A phenylalanine surrounded by leucines marks a largely nonpolar, helical surface on the target, a Symplekin/Pta1 N-terminal domain-containing protein from Pentapetalae. A lysine and a glutamate add charge to this site, and an 89-residue minibinder covers it with its helices 1, 3 and 4.

The target sequence is: MAGAPSDQALSLLAAANNHGDLAVKMSSLKQAKDILLSIEPSLAAELFPYLVELHSSPETLVRKSLIDAIEEIGLKALEHSSVFMPVLLALLKDVEPSVARQSIVIGTNFFCSVLEELALQIYSIWLNHVL

The starting binder sequence is: MSEELFEKILKIARKKAEEALEKNPELFKKFLKKIEGAKTVEEIVKVAKEHLYSLEKKEDIINFYEFIYSFLKEAKEEIEKEKEEEEEE

Predicted starting complex, target first:
């Protein structure tokens, strides 16, 4: 039986972390990302801890693909930024310079977006008190 | 009430910037001067974004991200407290 999309994404994240073949790891992560972007946001959020676990992958390419996934998923789920920010901080300090550089590029946009979201939240609270 | 929240958030930003200044004086000295005159959270956010985009050295960028994360963590806690107080009415 094909599992529910969220079960499918979980299996793909496990493969991205544990499979012996790098090409399968990369394909699995790409597919898991697509599912996480397409399903109910609250269900996707339950899987974010398994997604970000990949920052510890020994495969440089998997860690780089994770950064791309965080950008796509995280910018659509800024209310869950507390899951992604510490992971991006870890990746900024990655031993591989290409991972750290990618984290700087994507992290700049992500951190700025979270700051903008904070400002909007505070403004929204202010409007509720004025109106 | 929302003015009190603004003041709390501004205080957090200054506190975190002063803590960061101790570790990274050159990185945070100019930034702290710019936010000392800020009257709104939007002004602090704008200054922070401009400062981040001006940084070229990897270590400076990392240290500024650590400041942003530390500020956002504490600021979100204050926002959640404010929301909880409103819901209890």
């Amino acid at each position: 039986m094909a599992g529910a999309p969220s079960d499918q994404a979980l299996s793909l994240l496990a493969a991205a972390n544990n499979h012996g073949d790098l090409a399968v790891k990369m394909s699995s992560l790409k597919q898991a990302k697509d599912i996480l972007l397409s399903i109910e946001p609250s269900l996707a959020a339950e899987l974010f801890p398994y997604l970000v676990e990949l920052h510890s992958s020994p495969e440089t390419l998997v860690r780089k693909s994770l950064i791309d996934a965080i950008e796509e998923i995280g910018l659509k789920a800024l209310e869950h930024s507390s899951v992604f920010m510490p992971v991006l901080l870890a990746l900024l300090k990655d031993v591989e310079p290409s991972v750290a550089r990618q984290s700087i590029v994507i992290g700049t946009n992500f951190f700025c977006s979270v700051l903008e979201e904070l400002a909007l939240q505070i403004y929204s609270i202010w409007l509720n008190h004025v109106l | 009430m929302s003015e009190e929240l603004f003041e709390k958030i501004l205080k957090i930003a200054r506190k975190k910037a002063e803590e960061a200044l101790e570790k990274n004086p050159e990185l945070f000295k100019k930034f702290l001067k710019k936010i000392e005159g800020a009257k709104t959270v939007e002004e602090i956010v704008k200054v922070a974004k401009e400062h981040l985009y001006s940084l070229e050295k990897k270590e400076d960028i990392i240290n500024f991200y650590e400041f942003i994360y530390s500020f956002l963590k504490e600021a979100k806690e204050e926002i959640e407290k404010e929301k909880e107080e409103e819901e209890e009415e």

All structures and changes in binding described here are computed predictions, and none has been checked by experiment. Each mutant is built on and compared with the reference, meaning the best design so far, initially the starting binder. Mutations are always in the binder.

The first mutant, E42S with K58R, is expected to bind about as well as the reference. In helix 4, K58 lies against target I104, whereas arginine reaches target A100 and hydrogen bonds to the backbone of L92 and D94. Position 42 stays at the fringe of the interface. The new hydrogen bonds bring no evident net benefit, and neither mutation is kept.

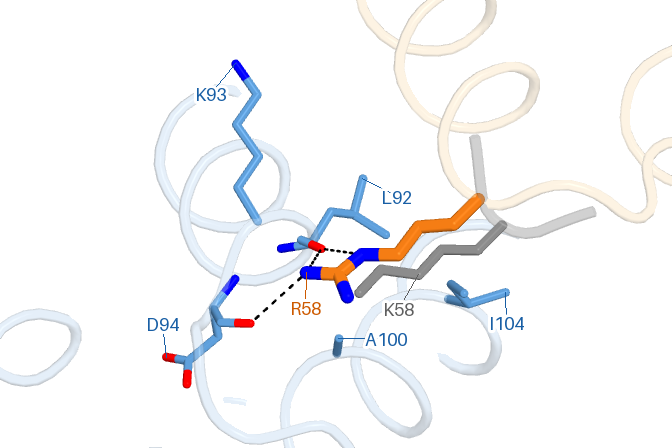
K58R is shown near target L92, D94, A100 and I104, with the old side chain gray, the new one orange and target residues blue. The close-ups each come from a single predicted structure, whose polar contacts are dashed; the description keeps to bonds found in a majority of the models.

Combining I9L, I62K and F71P is expected to give a far weaker binder. The original side chains cover target I122, L92 and K93, and L115 and L118, respectively. The mutant cannot be placed reliably on the target and is dropped. Proline is the likeliest culprit, since it lacks the backbone NH needed to continue the hydrogen bonding of helix 4.

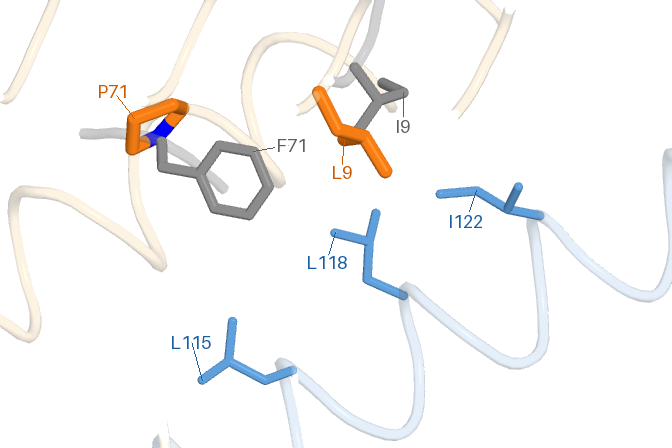
F71P and I9L are laid onto the earlier design's pose beside target L115, L118 and I122.

With F71W alone, the design is expected to be a stronger binder. Tryptophan meets the same target leucines as phenylalanine, L115 and L118, but other contacts adjust: binder V41 gains target L118, and binder L52 trades target T108 for F111 and C112. The broader ring may improve nonpolar packing in this particular setting. This mutant becomes the reference.

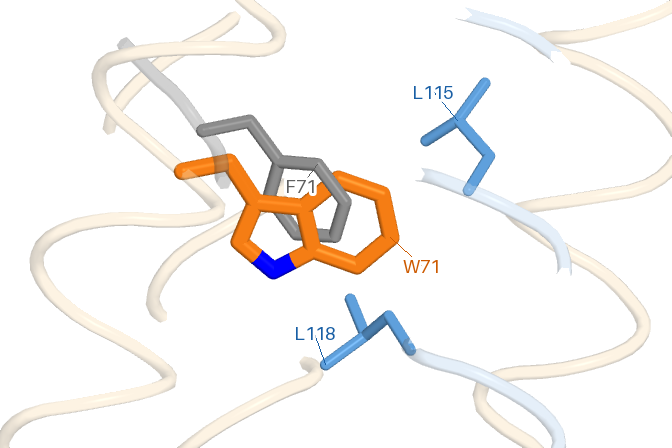
F71W is shown with target L115 and L118.

A much weaker binder is expected from E66V with K76R. Valine keeps the glutamate's contact with target L89, and position 76 only grazes the target either way, so the contacts explain little. One possibility is the loss of negative charge near target K93, which pairs with E66 in the starting design, though not in this reference. Both mutations are discarded.

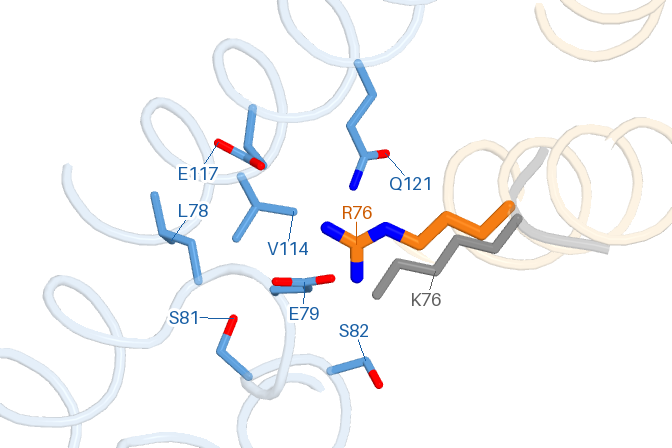
K76R appears among target L78, S82, V114, E117 and Q121.

The mutant carrying S2M, Y53R and E82A is expected to be a stronger binder. Methionine gives up the serine's hydrogen bond to target H129 but lays a nonpolar chain against both I125 and H129. In helix 3, arginine retains the tyrosine's contact with target C112 and loses T108, while position 82 has no lasting contact before or after. The credit cannot be divided, and all three pass into the new reference.

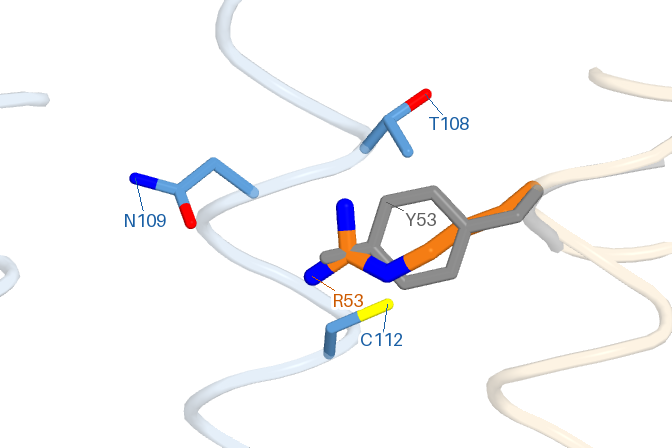
Y53R is drawn beside target T108, N109 and C112.

Together, F6W, R53M and E66F are expected to make a far weaker binder. In helix 1, F6 spans target I122, I125 and W126, but the larger tryptophan holds only I122. Methionine loses the arginine's contact with target C112, and phenylalanine at 66 removes the salt bridge to target K93, which is present in this reference. Any of these losses could matter, and the reference stands.

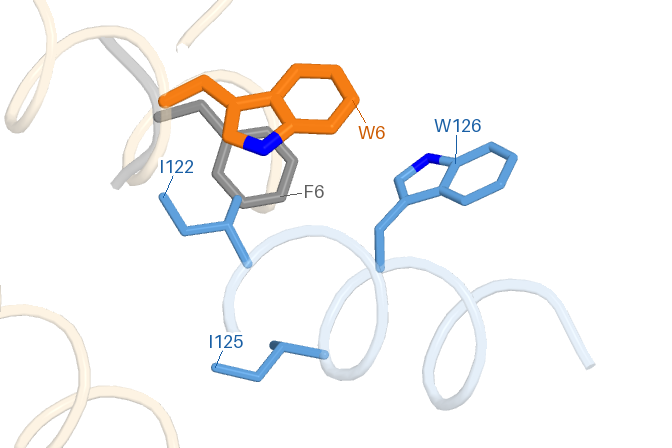
F6W is shown with target I122, I125 and W126.

For K49N with E66A, the expectation is a much weaker binder. K49 runs from helix 3 along target C112 and L115 and ends in a salt bridge with E116. The shorter, neutral asparagine hydrogen bonds to E116 and the C112 backbone instead, while alanine at 66 cannot pair with target K93. Hydrogen bonds apparently do not make up for the lost charge pairs, and the mutant is set aside.

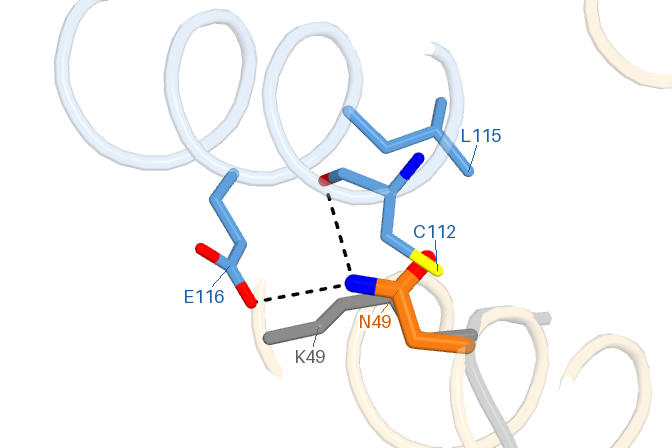
K49N appears beside target C112, L115 and E116.

The combination of V45A, Y65T and Y69F is expected to be a far weaker binder and is not retained. Every side chain shrinks. Alanine loses target A119, phenylalanine loses target L89, and threonine keeps target L89, L92 and F111 but forfeits the tyrosine's hydrogen bonds to I104, G107 and T108. Thinner packing at several places may be responsible, though no single loss is isolated.

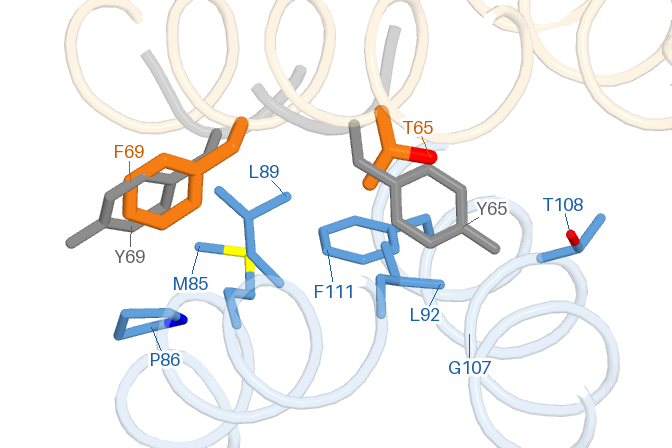
Y65T and Y69F are shown with target M85, P86, L89, L92, T108 and F111.

On its own, A48V is expected to yield a much weaker binder. The alanine in helix 3 scarcely reaches target L115, and valine makes fuller contact, yet neighboring binder residues rearrange: V41 loses target L118 and V45 loses target A119. A side chain that branches next to the backbone may fit poorly here, and valine also favors helices less than alanine does. Alanine stays.

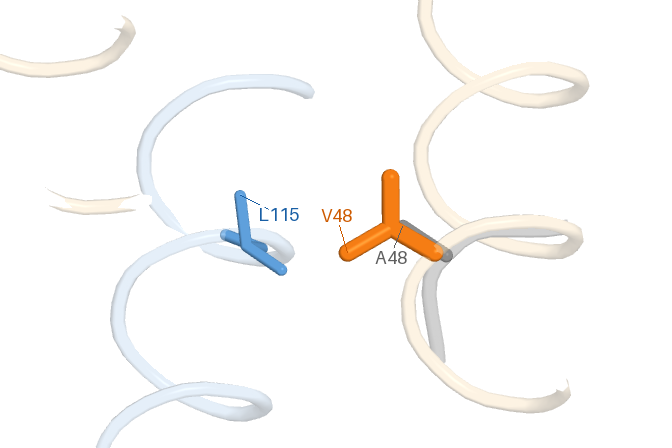
A48V is drawn next to target L115.

Pairing Y65I with K76Q is expected to produce a stronger binder. Isoleucine gives up all of the tyrosine's hydrogen bonds to the target and rests on target L92 and F111, while position 76 remains peripheral. Those bonds are evidently dispensable here. A compact hydrocarbon may suit this nonpolar patch better than tyrosine or threonine, whose hydroxyls are costly to take out of water, although K76Q may also contribute. Both mutations enter the reference.

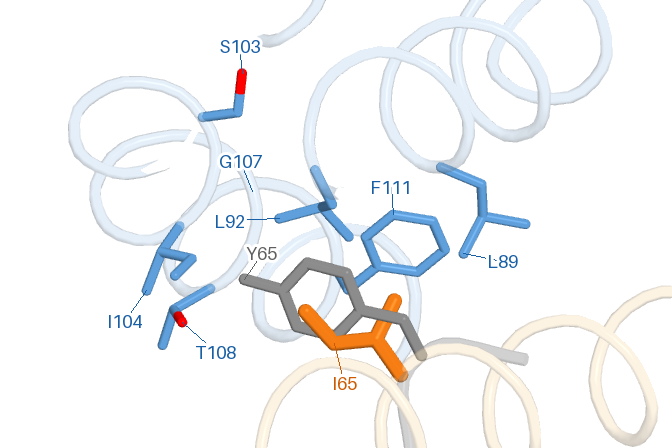
Y65I appears among target L89, L92, I104, T108 and F111.

The reversion W71F is expected to leave binding about the same. Either ring covers target L115 and L118, although binder V41, K49 and R53 each lose some packing with phenylalanine present. The earlier advantage of tryptophan thus seems to depend on the surrounding sequence. The reference keeps W71.

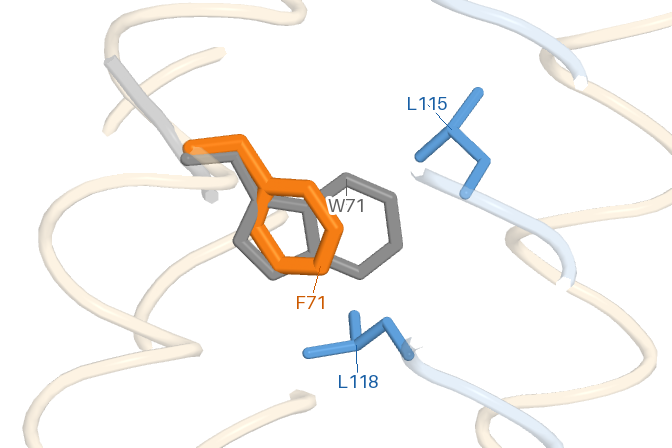
W71F is shown with target L115 and L118.

When A48M accompanies W71F, the mutant is expected to be neither a stronger nor a weaker binder, and it is not adopted. Methionine settles against target L115, and phenylalanine still covers L115 and L118. Since W71F alone changes little, methionine appears tolerated where valine, in an earlier reference, is not. This suggests that branching and flexibility matter more than size at position 48.

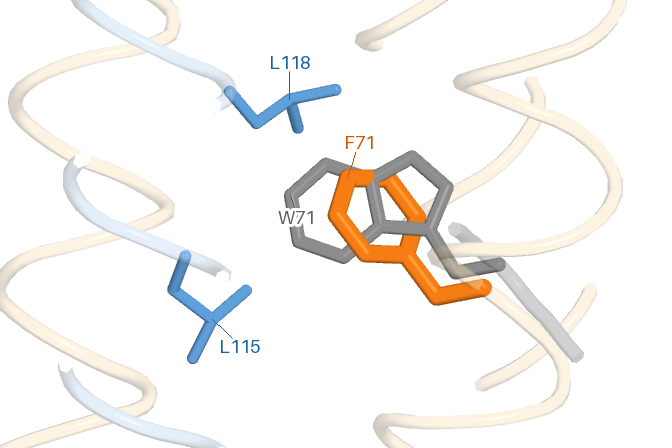
W71F, from the mutant that also carries A48M, is drawn beside target L115 and L118.

A binder of similar strength is expected from I79V. The isoleucine in helix 4 touches target I122, while valine touches L118 and Q121 as well, and helix 1 exchanges some of its contacts. A longer list of neighbors need not mean a better fit, and I79 remains.

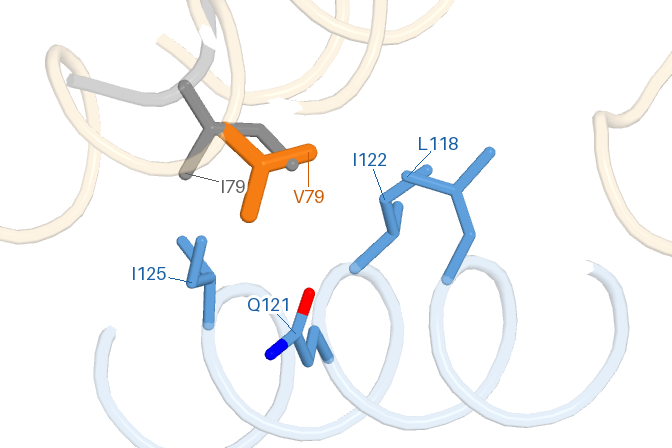
I79V appears with target L118, Q121, I122 and I125.

With L5G, L52H and R53V, the design is expected to be a far weaker binder. Histidine adds a hydrogen bond to target T108, where leucine simply packs, but valine abandons the arginine's contacts with target T108 and C112, and the binder shifts on the site. Glycine may also loosen helix 1, even though position 5 hardly meets the target. None of these is carried forward.

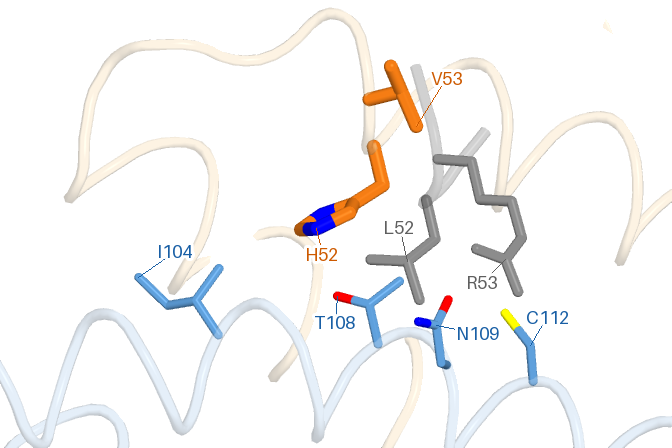
L52H and R53V are shown near target I104, T108, N109 and C112.

V41L and K49Y together are expected to make a much weaker binder. Leucine keeps the valine's contacts with target L118 and I122 and adds A119. Tyrosine retains only target C112, losing L115 and the salt bridge to E116. As with K49N, the missing charge pair is a plausible cause, though crowding by the leucine cannot be excluded. The reference is unchanged.

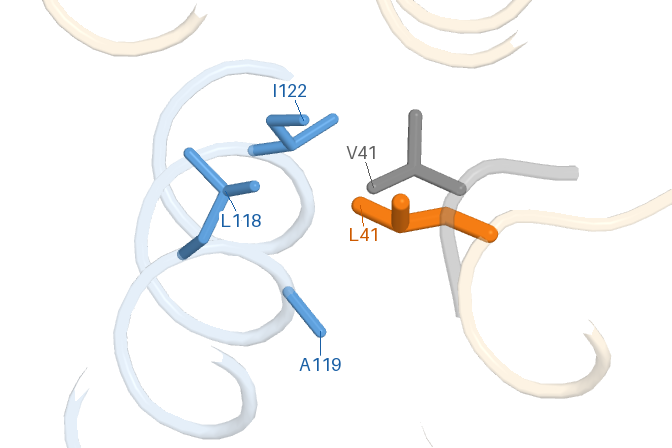
V41L is drawn beside target L118, A119 and I122.

A far weaker binder is expected when I68F is joined by A75V. Both helix 4 positions keep their target partners, F111 and L115 for 68 and L118 for 75, but binder V41, K49 and R53 lose contacts. Those same losses accompany W71F with little effect, so they are a poor explanation. The added bulk may instead strain an already filled interface, and the mutant is rejected.

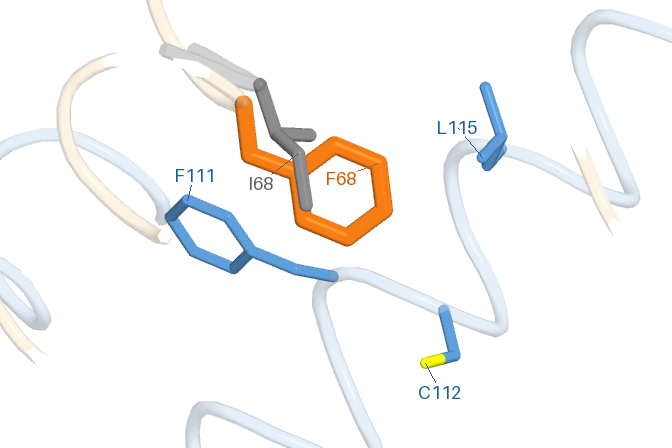
I68F appears with target F111, C112 and L115.

The single mutation K11S is expected to make little difference to binding. Neither lysine nor serine at this helix 1 position has a persistent contact with the target, which probably accounts for the indifference. The lysine is retained.

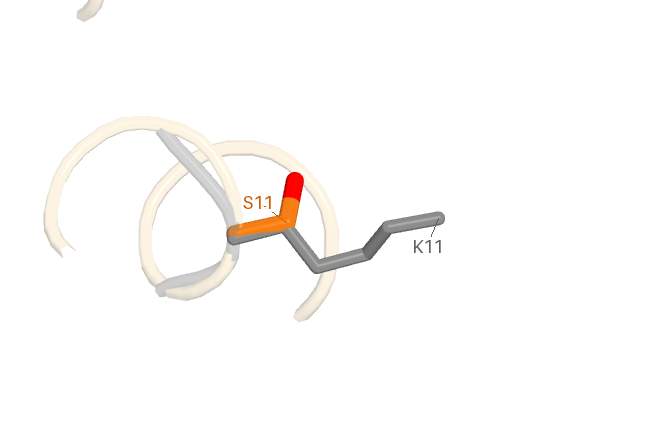
K11S is shown with no target residue near enough to draw.

K58A with I79V is expected to bind on a par with the reference. Alanine largely withdraws from target I104, while valine keeps target I122 and adds Q121. Because I79V alone is also neutral, the long side chain at 58 seems to contribute little. Neither mutation is taken up.

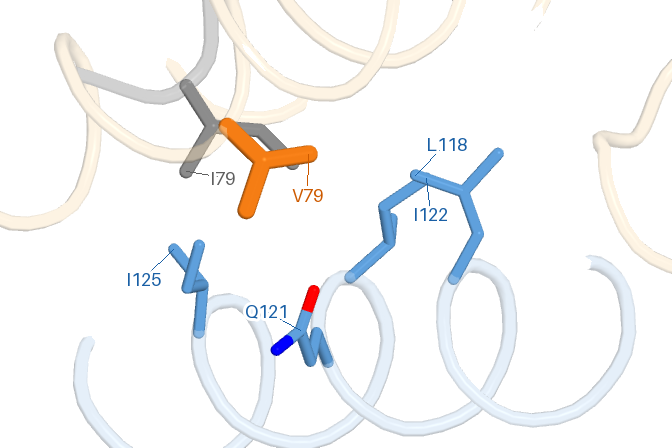
I79V, from the mutant that also carries K58A, is drawn with target L118, Q121, I122 and I125.

The best design overall is the reference established by Y65I and K76Q, which also carries S2M, Y53R, F71W and E82A. It is expected to be a far stronger binder than the starting design, and its interface is modelled with confidence.

Its sequence is: MMEELFEKILKIARKKAEEALEKNPELFKKFLKKIEGAKTVEEIVKVAKEHLRSLEKKEDIINFIEFIYSWLKEAQEEIEKAKEEEEEE

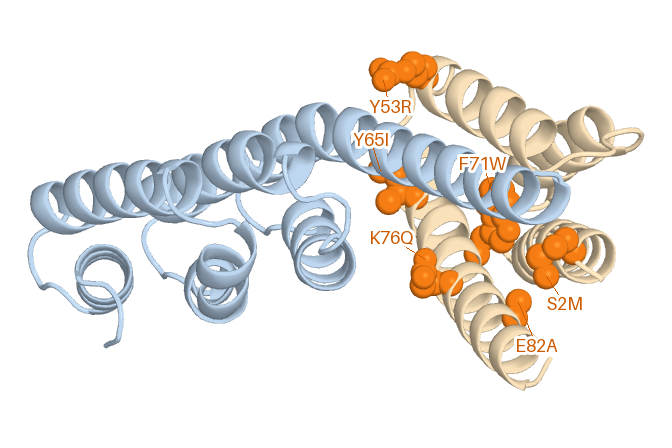
The whole final complex is shown with the target pale blue, the binder pale orange and the side chains that differ from the start as orange spheres.

Against this target, the predictions favor a closely fitted nonpolar face on binder helix 4. I65, I68, Y69 and L72, with tryptophan or phenylalanine at 71, cover the target surface around L89, L92, F111, L115 and L118. Binder V41 and V45 extend that face from helix 3, and M2, F6 and I9 cover target I122, I125, W126 and H129 from helix 1. The favored design also sets L52 and R53 against target T108, with the arginine reaching C112. The support for M2, R53 and I65 comes only from combined mutations.

The predictions also favor complementary charges, with binder K49 opposite target E116 and binder E66 opposite target K93. Every mutant lacking either is expected to be a much weaker binder, although each carries other mutations too. Binder positions 11, 58 and 79 tolerate the substitutions tried, and 48 accepts alanine or methionine. The clearest thing to avoid is valine at 48, followed, on the evidence of combined mutations, by proline or glycine within the binding helices and extra bulk at 6, 68 and 75.